# Side-chain replacements in a minibinder against a putative Fis-like DNA-binding protein

The surface this binder covers is a mostly helical stretch of leucines, valines and aromatic residues, with charged side chains and loops alongside. It belongs to a putative Fis-like DNA-binding protein from Gammaproteobacteria, and the 90-residue minibinder lays two helices across it.

Target sequence: MEVESIKITNSNGHTLSDHVRQSVEDYFAHLNGHDSSGLYQLVLTEVEKPLLETALKHSDFNQSKAAKILGLSRSTLRKKLDQYGIG

Starting binder: SNEEEKERELERKIEEFIAATVAAAELINYIISLLEQMAQAEAEADEDDEEDQAEIDAIIAEIQAYWKELMEMMDEIKDIIDEIDEIMNQ

Here is the predicted structure of the unmutated complex.
Amino acid sequence: MEVESIKITNSNGHTLSDHVRQSVEDYFAHLNGHDSSGLYQLVLTEVEKPLLETALKHSDFNQSKAAKILGLSRSTLRKKLDQYGIG
Amino acid sequence: SNEEEKERELERKIEEFIAATVAAAELINYIISLLEQMAQAEAEADEDDEEDQAEIDAIIAEIQAYWKELMEMMDEIKDIIDEIDEIMNQ
Repeated sequence: MEVESIKITNSNGHTLSDHVRQSVEDYFAHLNGHDSSGLYQLVLTEVEKPLLETALKHSDFNQSKAAKILGLSRSTLRKKLDQYGIG
Repeated sequence: SNEEEKERELERKIEEFIAATVAAAELINYIISLLEQMAQAEAEADEDDEEDQAEIDAIIAEIQAYWKELMEMMDEIKDIIDEIDEIMNQ
């Protein structure tokens, strides 16, 4: 639900820093991530997902074109899209 | 005072994590702007014009180069997270 509130394209640079700080504080308060992979997944979701969505949009949702633009294999792109629930 | 020193060390590492993540986010914003430039160049391009196609290819090359840089930044962020875990498990 809160993924949209941490969009990288927010107009406030201070807002991005605030969102990252809040995410880190929430992580430690709840201990939902029990190792480095939990925090790493948080960063990937907040940072990488919008880029993949934008690349797909500008590729007319053609995964082969998006993979080419990003310099990824098609299988790697598909794994990332599945990871983030991008259709 | 050992607990105080541990807390200060953790605070510094959290600040490093935030700074690194903001830097990665700024790079992502730049890559997104390159994707927009690519789309505009494609919309204006004549398919038979070699200069138009070269422009599009140059933008794609930049996107690919910065994507690689972003992945390196993500590796650095992972290292900072490992250090935070280490401090918390002292």

The structures and binding outcomes here are all computed estimates, and confirming them would take experiments. Each variant is made from, and compared with, the best design so far.

## I77W

Replacing Ile77 in the binder's second helix with tryptophan improves the modelled interface. Isoleucine touches only target Val43, while the indole also reaches Tyr40 and Val47. Elsewhere, binder Thr21 shifts from target Val20 to Val43, binder Met74 leaves Val43, and binder Met88 gains target Leu31. Tryptophan suits this nonpolar patch, but the contacts do not establish that its size causes the gain. I77W is carried forward.

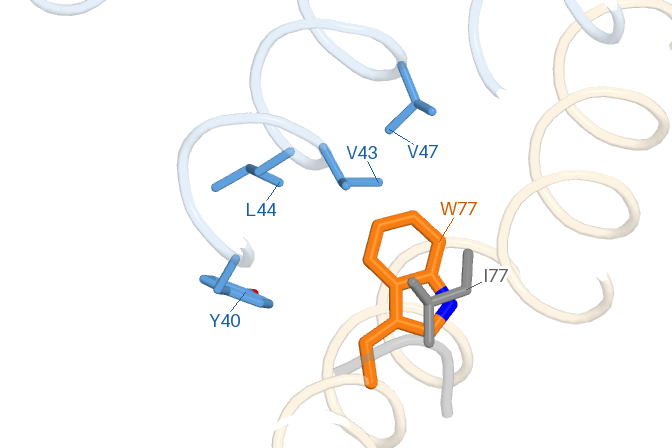
I77W, with the old side chain in gray, the new one in orange, and target Tyr40, Val43, Leu44 and Val47 in blue. Each close-up shows one of several predicted models, with close polar atoms joined by dashes; the text follows the consensus of the predictions, so the two can differ.

## I18Y

With tyrosine at position 18 in the first helix, the variant ranks worse. Ile18 rests against target Arg21 and Val24; tyrosine hydrogen-bonds to Arg21 but gives up Val24. Binder Thr21, Val22 and Ala25 also lose contacts, suggesting that the bulky ring disturbs how this helix sits. Isoleucine stays.

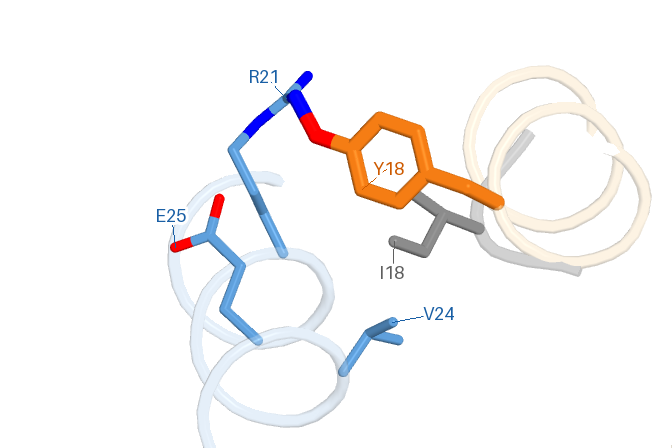
I18Y beside target Arg21, Val24 and Glu25.

## I18E

Glutamate at the same position leaves the ranking about where it was. It keeps the contact with target Val24, loses Arg21, and sits near the like charge of Glu25. A flexible chain may be easier to accommodate here than a ring, even with that repulsion. The replacement is not kept.

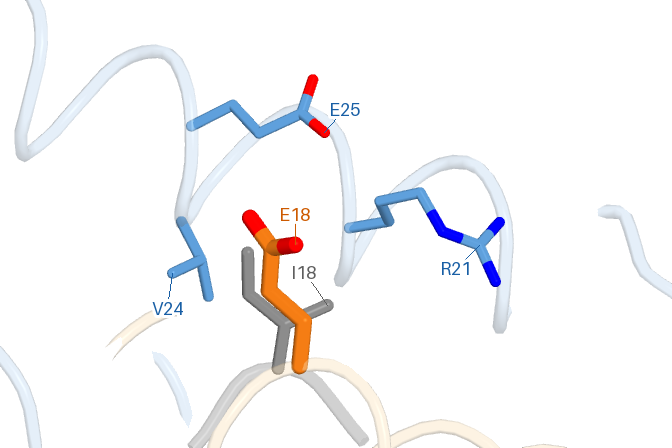
I18E with target Arg21, Val24 and Glu25.

## W67Y

Exchanging Trp67 in the second helix for tyrosine gives a variant predicted to bind far more tightly. Tryptophan lies against target Glu48, Leu51, Leu70 and Leu72. Tyrosine keeps the leucine contacts and adds a hydrogen bond to Glu48. Nearby, binder Met71 reaches target Leu72, while binder Met74 gains contact with target Glu48 and a backbone hydrogen bond to target Tyr40.

The likely explanation is that tyrosine matches both sides of a mixed site, offering a ring to the leucines and a hydroxyl to the carboxylate. W67Y joins I77W in the best design so far.

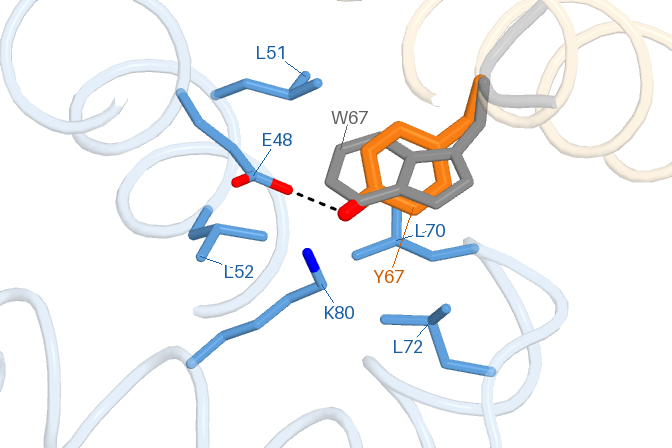
W67Y among target Glu48, Leu51, Leu70 and Leu72.

## M74Y

The modelled interaction is about as strong with tyrosine in place of Met74. Both side chains contact target Leu44 and Glu48 from the second helix, so the ring appears to add nothing that methionine does not already supply. Met74 remains.

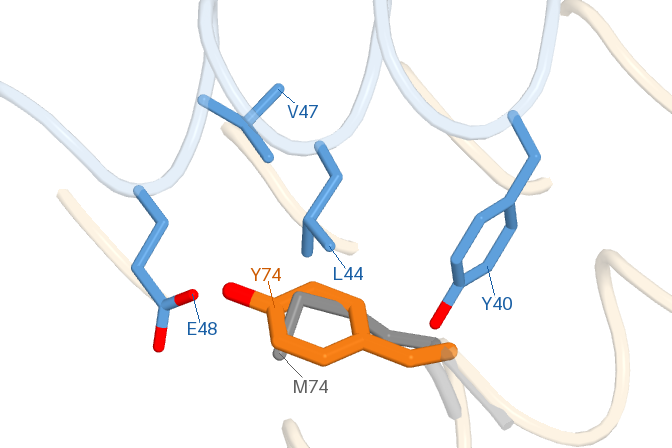
M74Y near target Tyr40, Leu44, Val47 and Glu48.

## Y67Q

When Tyr67 becomes glutamine, the modelled interface deteriorates. Glutamine only grazes target Glu48, Leu51, Leu70 and Leu72, and the hydrogen bond to Glu48 disappears. Binder Gln64, Met71 and Met74 lose interactions too. A polar tip alone seems insufficient: the ring probably both fills the site and holds the hydrogen-bond donor in place. Tyrosine is retained.

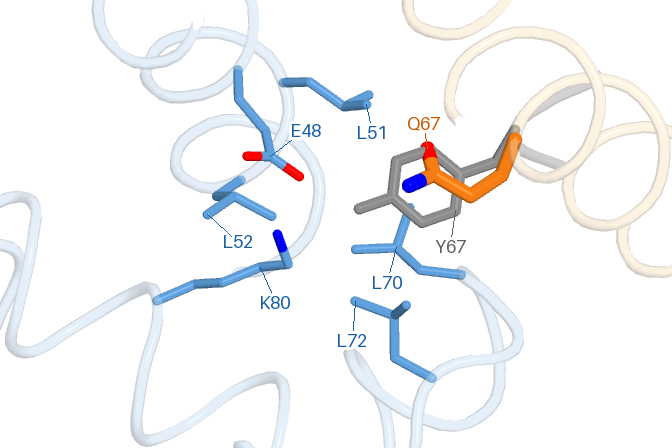
Y67Q among target Glu48, Leu51, Leu70 and Leu72.

## L70F

Phenylalanine in place of the binder's Leu70, in the second helix, ranks about the same. Leucine only brushes target Leu51, whereas the ring settles against Val47 and Glu48. However, binder Asn29 loses its hydrogen bond to the backbone of target Gly13, and binder Met74 loses its bond to target Tyr40. Gains and losses may cancel, and leucine stays.

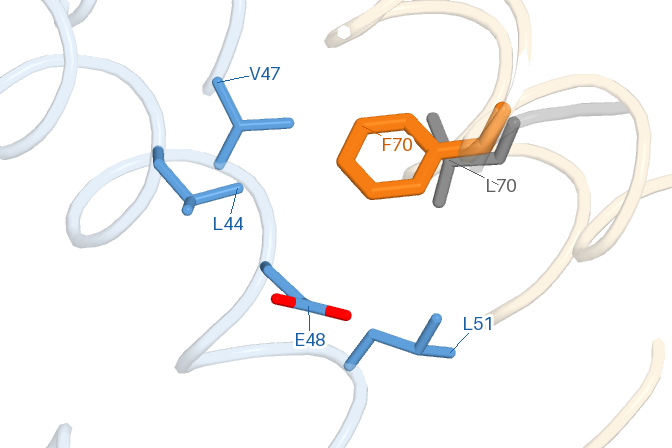
L70F facing target Leu44, Val47, Glu48 and Leu51.

## D85N

Changing Asp85, late in the second helix, to asparagine makes no appreciable difference to predicted binding. Either residue hydrogen-bonds to both the backbone and side chain of target Ser36, so this loop contact apparently does not need a negative charge. Asp85 is kept.

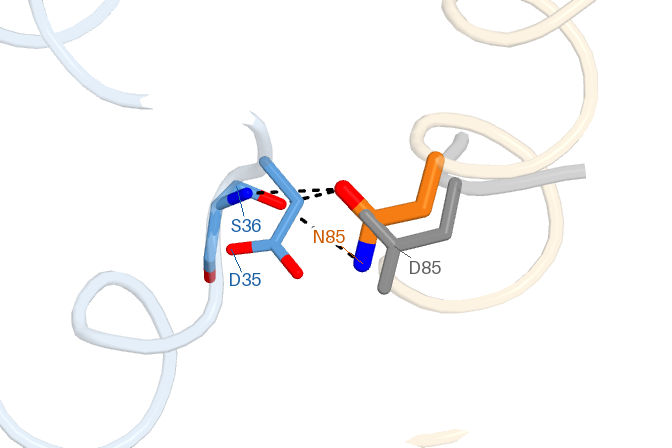
D85N next to target Asp35 and Ser36.

## E36P

Proline at position 36 in the first helix leaves the modelled interface about as good as before. Glu36 hardly reaches target His58, while proline sits against it; that histidine also trades binder Ala39 for Leu35. Proline usually strains a helix, and the contacts do not explain why it is tolerated. It is not adopted.

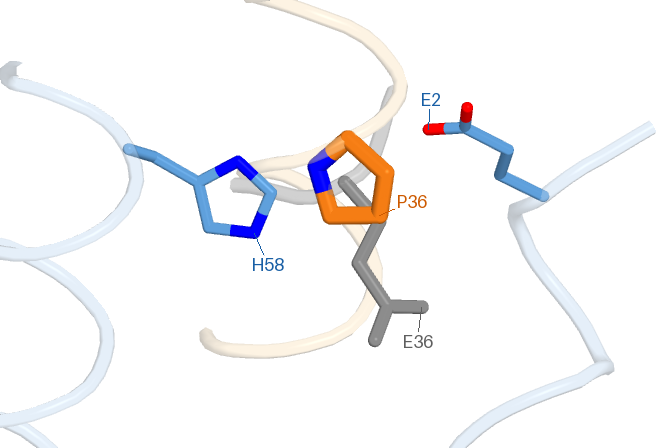
E36P with target Glu2 and His58.

## Q64W

The ranking holds steady when tryptophan replaces Gln64 in the second helix. Glutamine hydrogen-bonds to the backbone of target Lys68 and touches target Leu70 and Gly71. Tryptophan does the same and adds a bond to the Ile69 backbone. Binder Asn29 and Ile60 lose contacts, which may offset that addition. Glutamine remains.

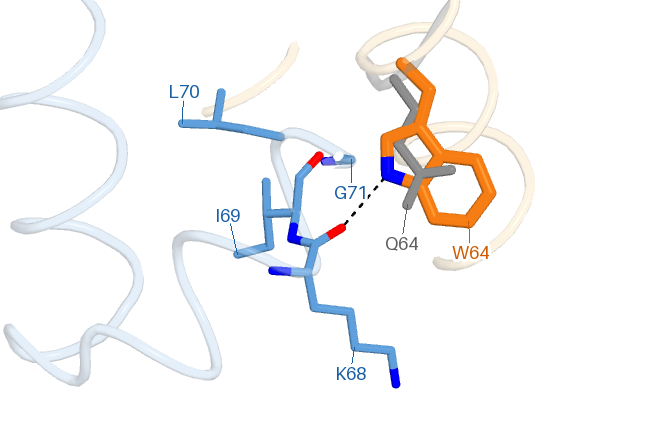
Q64W alongside target Lys68, Ile69, Leu70 and Gly71.

## M88Q

Glutamine for Met88, near the binder's C-terminus, gives a variant predicted to bind about equally well. Methionine lies against target Leu31 and Asp35; glutamine instead touches His34 and hydrogen-bonds to the Gly33 backbone. This target loop seems to accept either a nonpolar or a polar partner. Methionine stays.

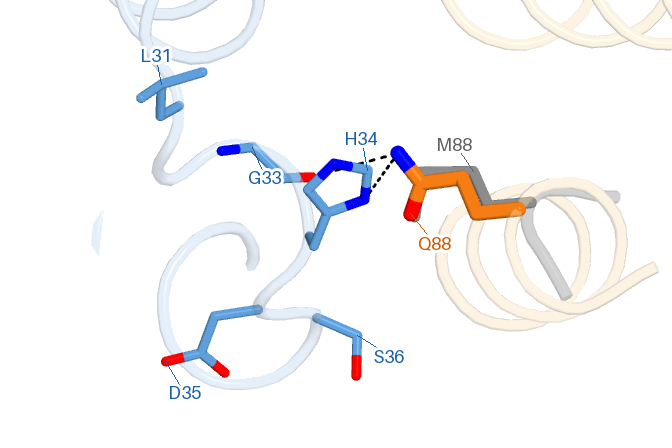
M88Q by target Leu31, Gly33, His34 and Asp35.

## I28A

Trimming Ile28 in the first helix to alanine makes the modelled interaction stronger. Isoleucine contacts target Leu16, Val47 and Leu51, which alanine scarcely reaches. On either side, though, binder Ala25 gains target Val20 and binder Ile32 gains target Pro50, while binder Asn29 lets go of target Gly13.

One plausible reading is that the branched side chain crowds this spot, and a methyl group lets the neighbouring turns settle more comfortably. I28A is carried forward with W67Y and I77W.

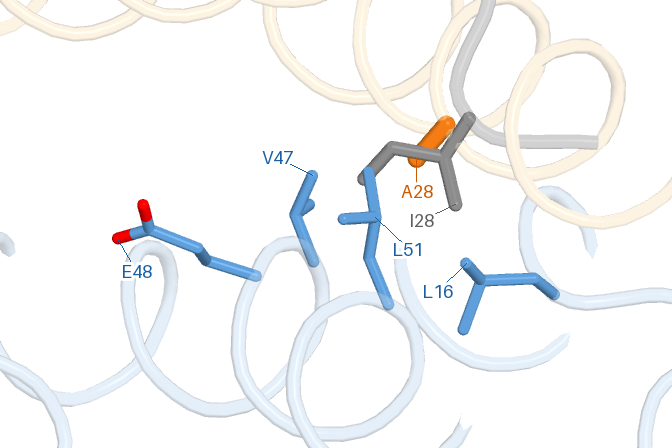
I28A opposite target Leu16, Val47, Glu48 and Leu51.

## Q37M

A methionine in place of Gln37 ranks level with the best design so far. Neither side chain makes lasting contact with the target from this first-helix position, which probably explains the indifference. The replacement is dropped.

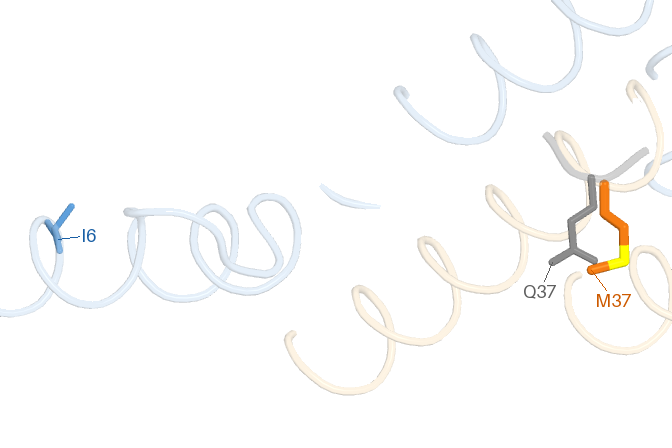
Q37M shown with target Ile6.

## Q64T

Predicted binding is essentially unchanged with threonine at position 64. The shorter side chain hydrogen-bonds to the backbone of target Ile69 instead of Lys68, and gives up glutamine's contacts with target Leu70 and Gly71. Glutamine, tryptophan and threonine all find a backbone partner here, which may be enough. Gln64 is retained.

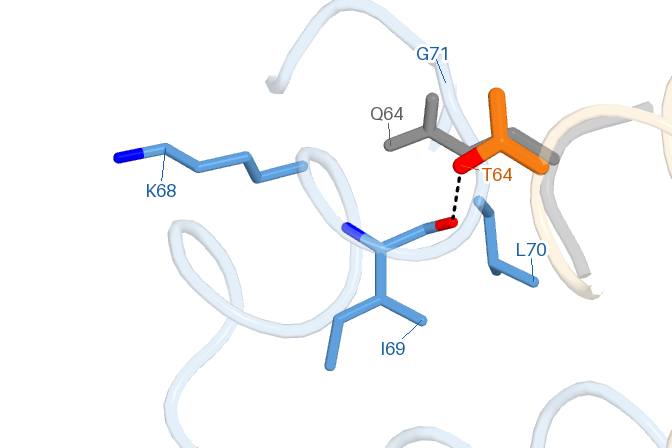
Q64T alongside target Lys68, Ile69, Leu70 and Gly71.

## M88I

Isoleucine at position 88 neither strengthens nor weakens the modelled interaction noticeably. Methionine now contacts target Leu31, Asp35 and Ser36, whereas isoleucine only skims Leu31 and His34. Together with M88Q, this suggests that the position contributes little. Met88 stays.

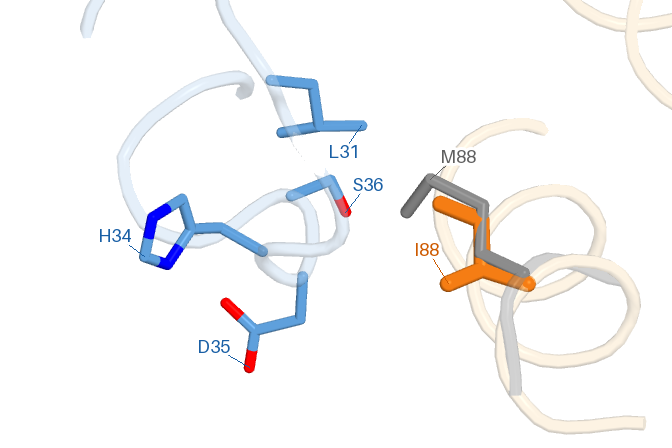
M88I by target Leu31, His34, Asp35 and Ser36.

## I81Y

The variant with tyrosine for Ile81, in the second helix, is predicted to bind more weakly. Isoleucine nestles against target Leu39 and Tyr40. Tyrosine keeps Tyr40 and hydrogen-bonds to the backbones of target Ser36 and Ser37, but leaves Leu39; binder Met74 also loses its hydrogen bond to Tyr40. The new polar bonds, which must compete with water, probably fail to repay the lost hydrophobic fit. Isoleucine is kept.

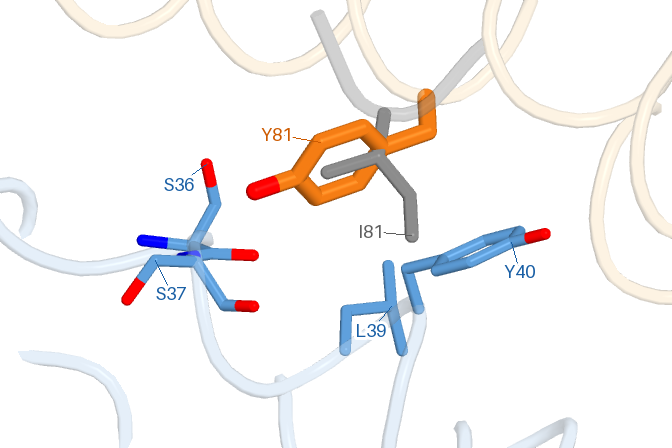
I81Y against target Ser36, Ser37, Leu39 and Tyr40.

## W77V

Reducing Trp77 to valine yields about the same ranking. Tryptophan spans target Tyr40, Val43, Leu44 and Val47, while valine makes only glancing contact with Tyr40 and Val43. Other contacts rearrange: binder Phe17 gains target Phe28 and binder Leu70 gains target Val47, while binder Ala25 loses target Leu16 and Val20.

The contacts do not explain why valine matches tryptophan when isoleucine ranks below it. The intervening W67Y/I28A replacements may make the large ring dispensable, but no variant tests that directly. Trp77 remains.

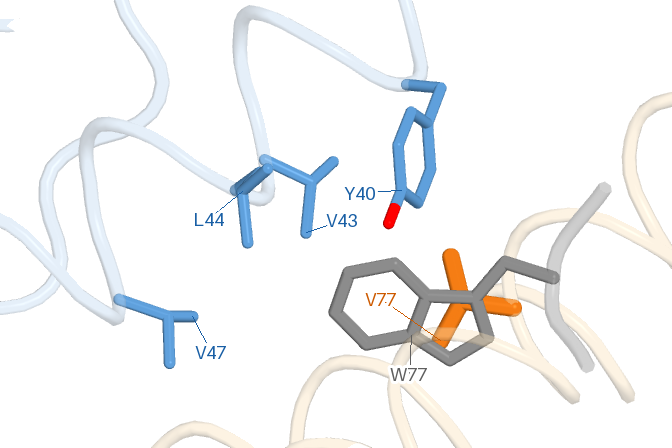
W77V over target Tyr40, Val43, Leu44 and Val47.

## The best design overall

The best design is I28A/W67Y/I77W. It ranks far better than the start, and its interface is predicted with confidence.

Final binder: SNEEEKERELERKIEEFIAATVAAAELANYIISLLEQMAQAEAEADEDDEEDQAEIDAIIAEIQAYYKELMEMMDEWKDIIDEIDEIMNQ

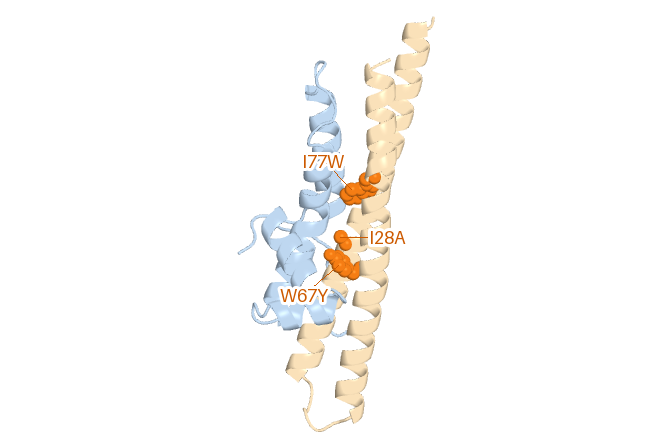
The final complex, with the target in pale blue, the binder in pale orange and the I28A/W67Y/I77W side chains as orange spheres.

## What this target wants from a binder

The predictions most clearly favor tyrosine at binder position 67, where it meets target Leu51, Leu70 and Leu72 while hydrogen-bonding to Glu48. Both tryptophan and glutamine rank below it. At binder position 28, facing target Leu16, Val47 and Leu51, they favor small alanine over isoleucine. Tryptophan suits binder position 77, over target Tyr40 and Val43, although valine does about as well once the other replacements are present.

The rest of the modelled interface is largely nonpolar, including binder Phe17, Ile31, Ile32 and Leu35, with a salt bridge from binder Glu42 to target Lys65; these positions are not varied. Binder positions 36, 37, 64, 70, 74, 85 and 88 tolerate the replacements tried without benefit.

The predictions argue against tyrosine at binder positions 18 and 81, where it gains hydrogen bonds but loses contact with target Val24 or Leu39. They favor keeping those nonpolar contacts, as isoleucine does at both positions, and adding a hydrogen bond only where the surrounding hydrophobic fit survives.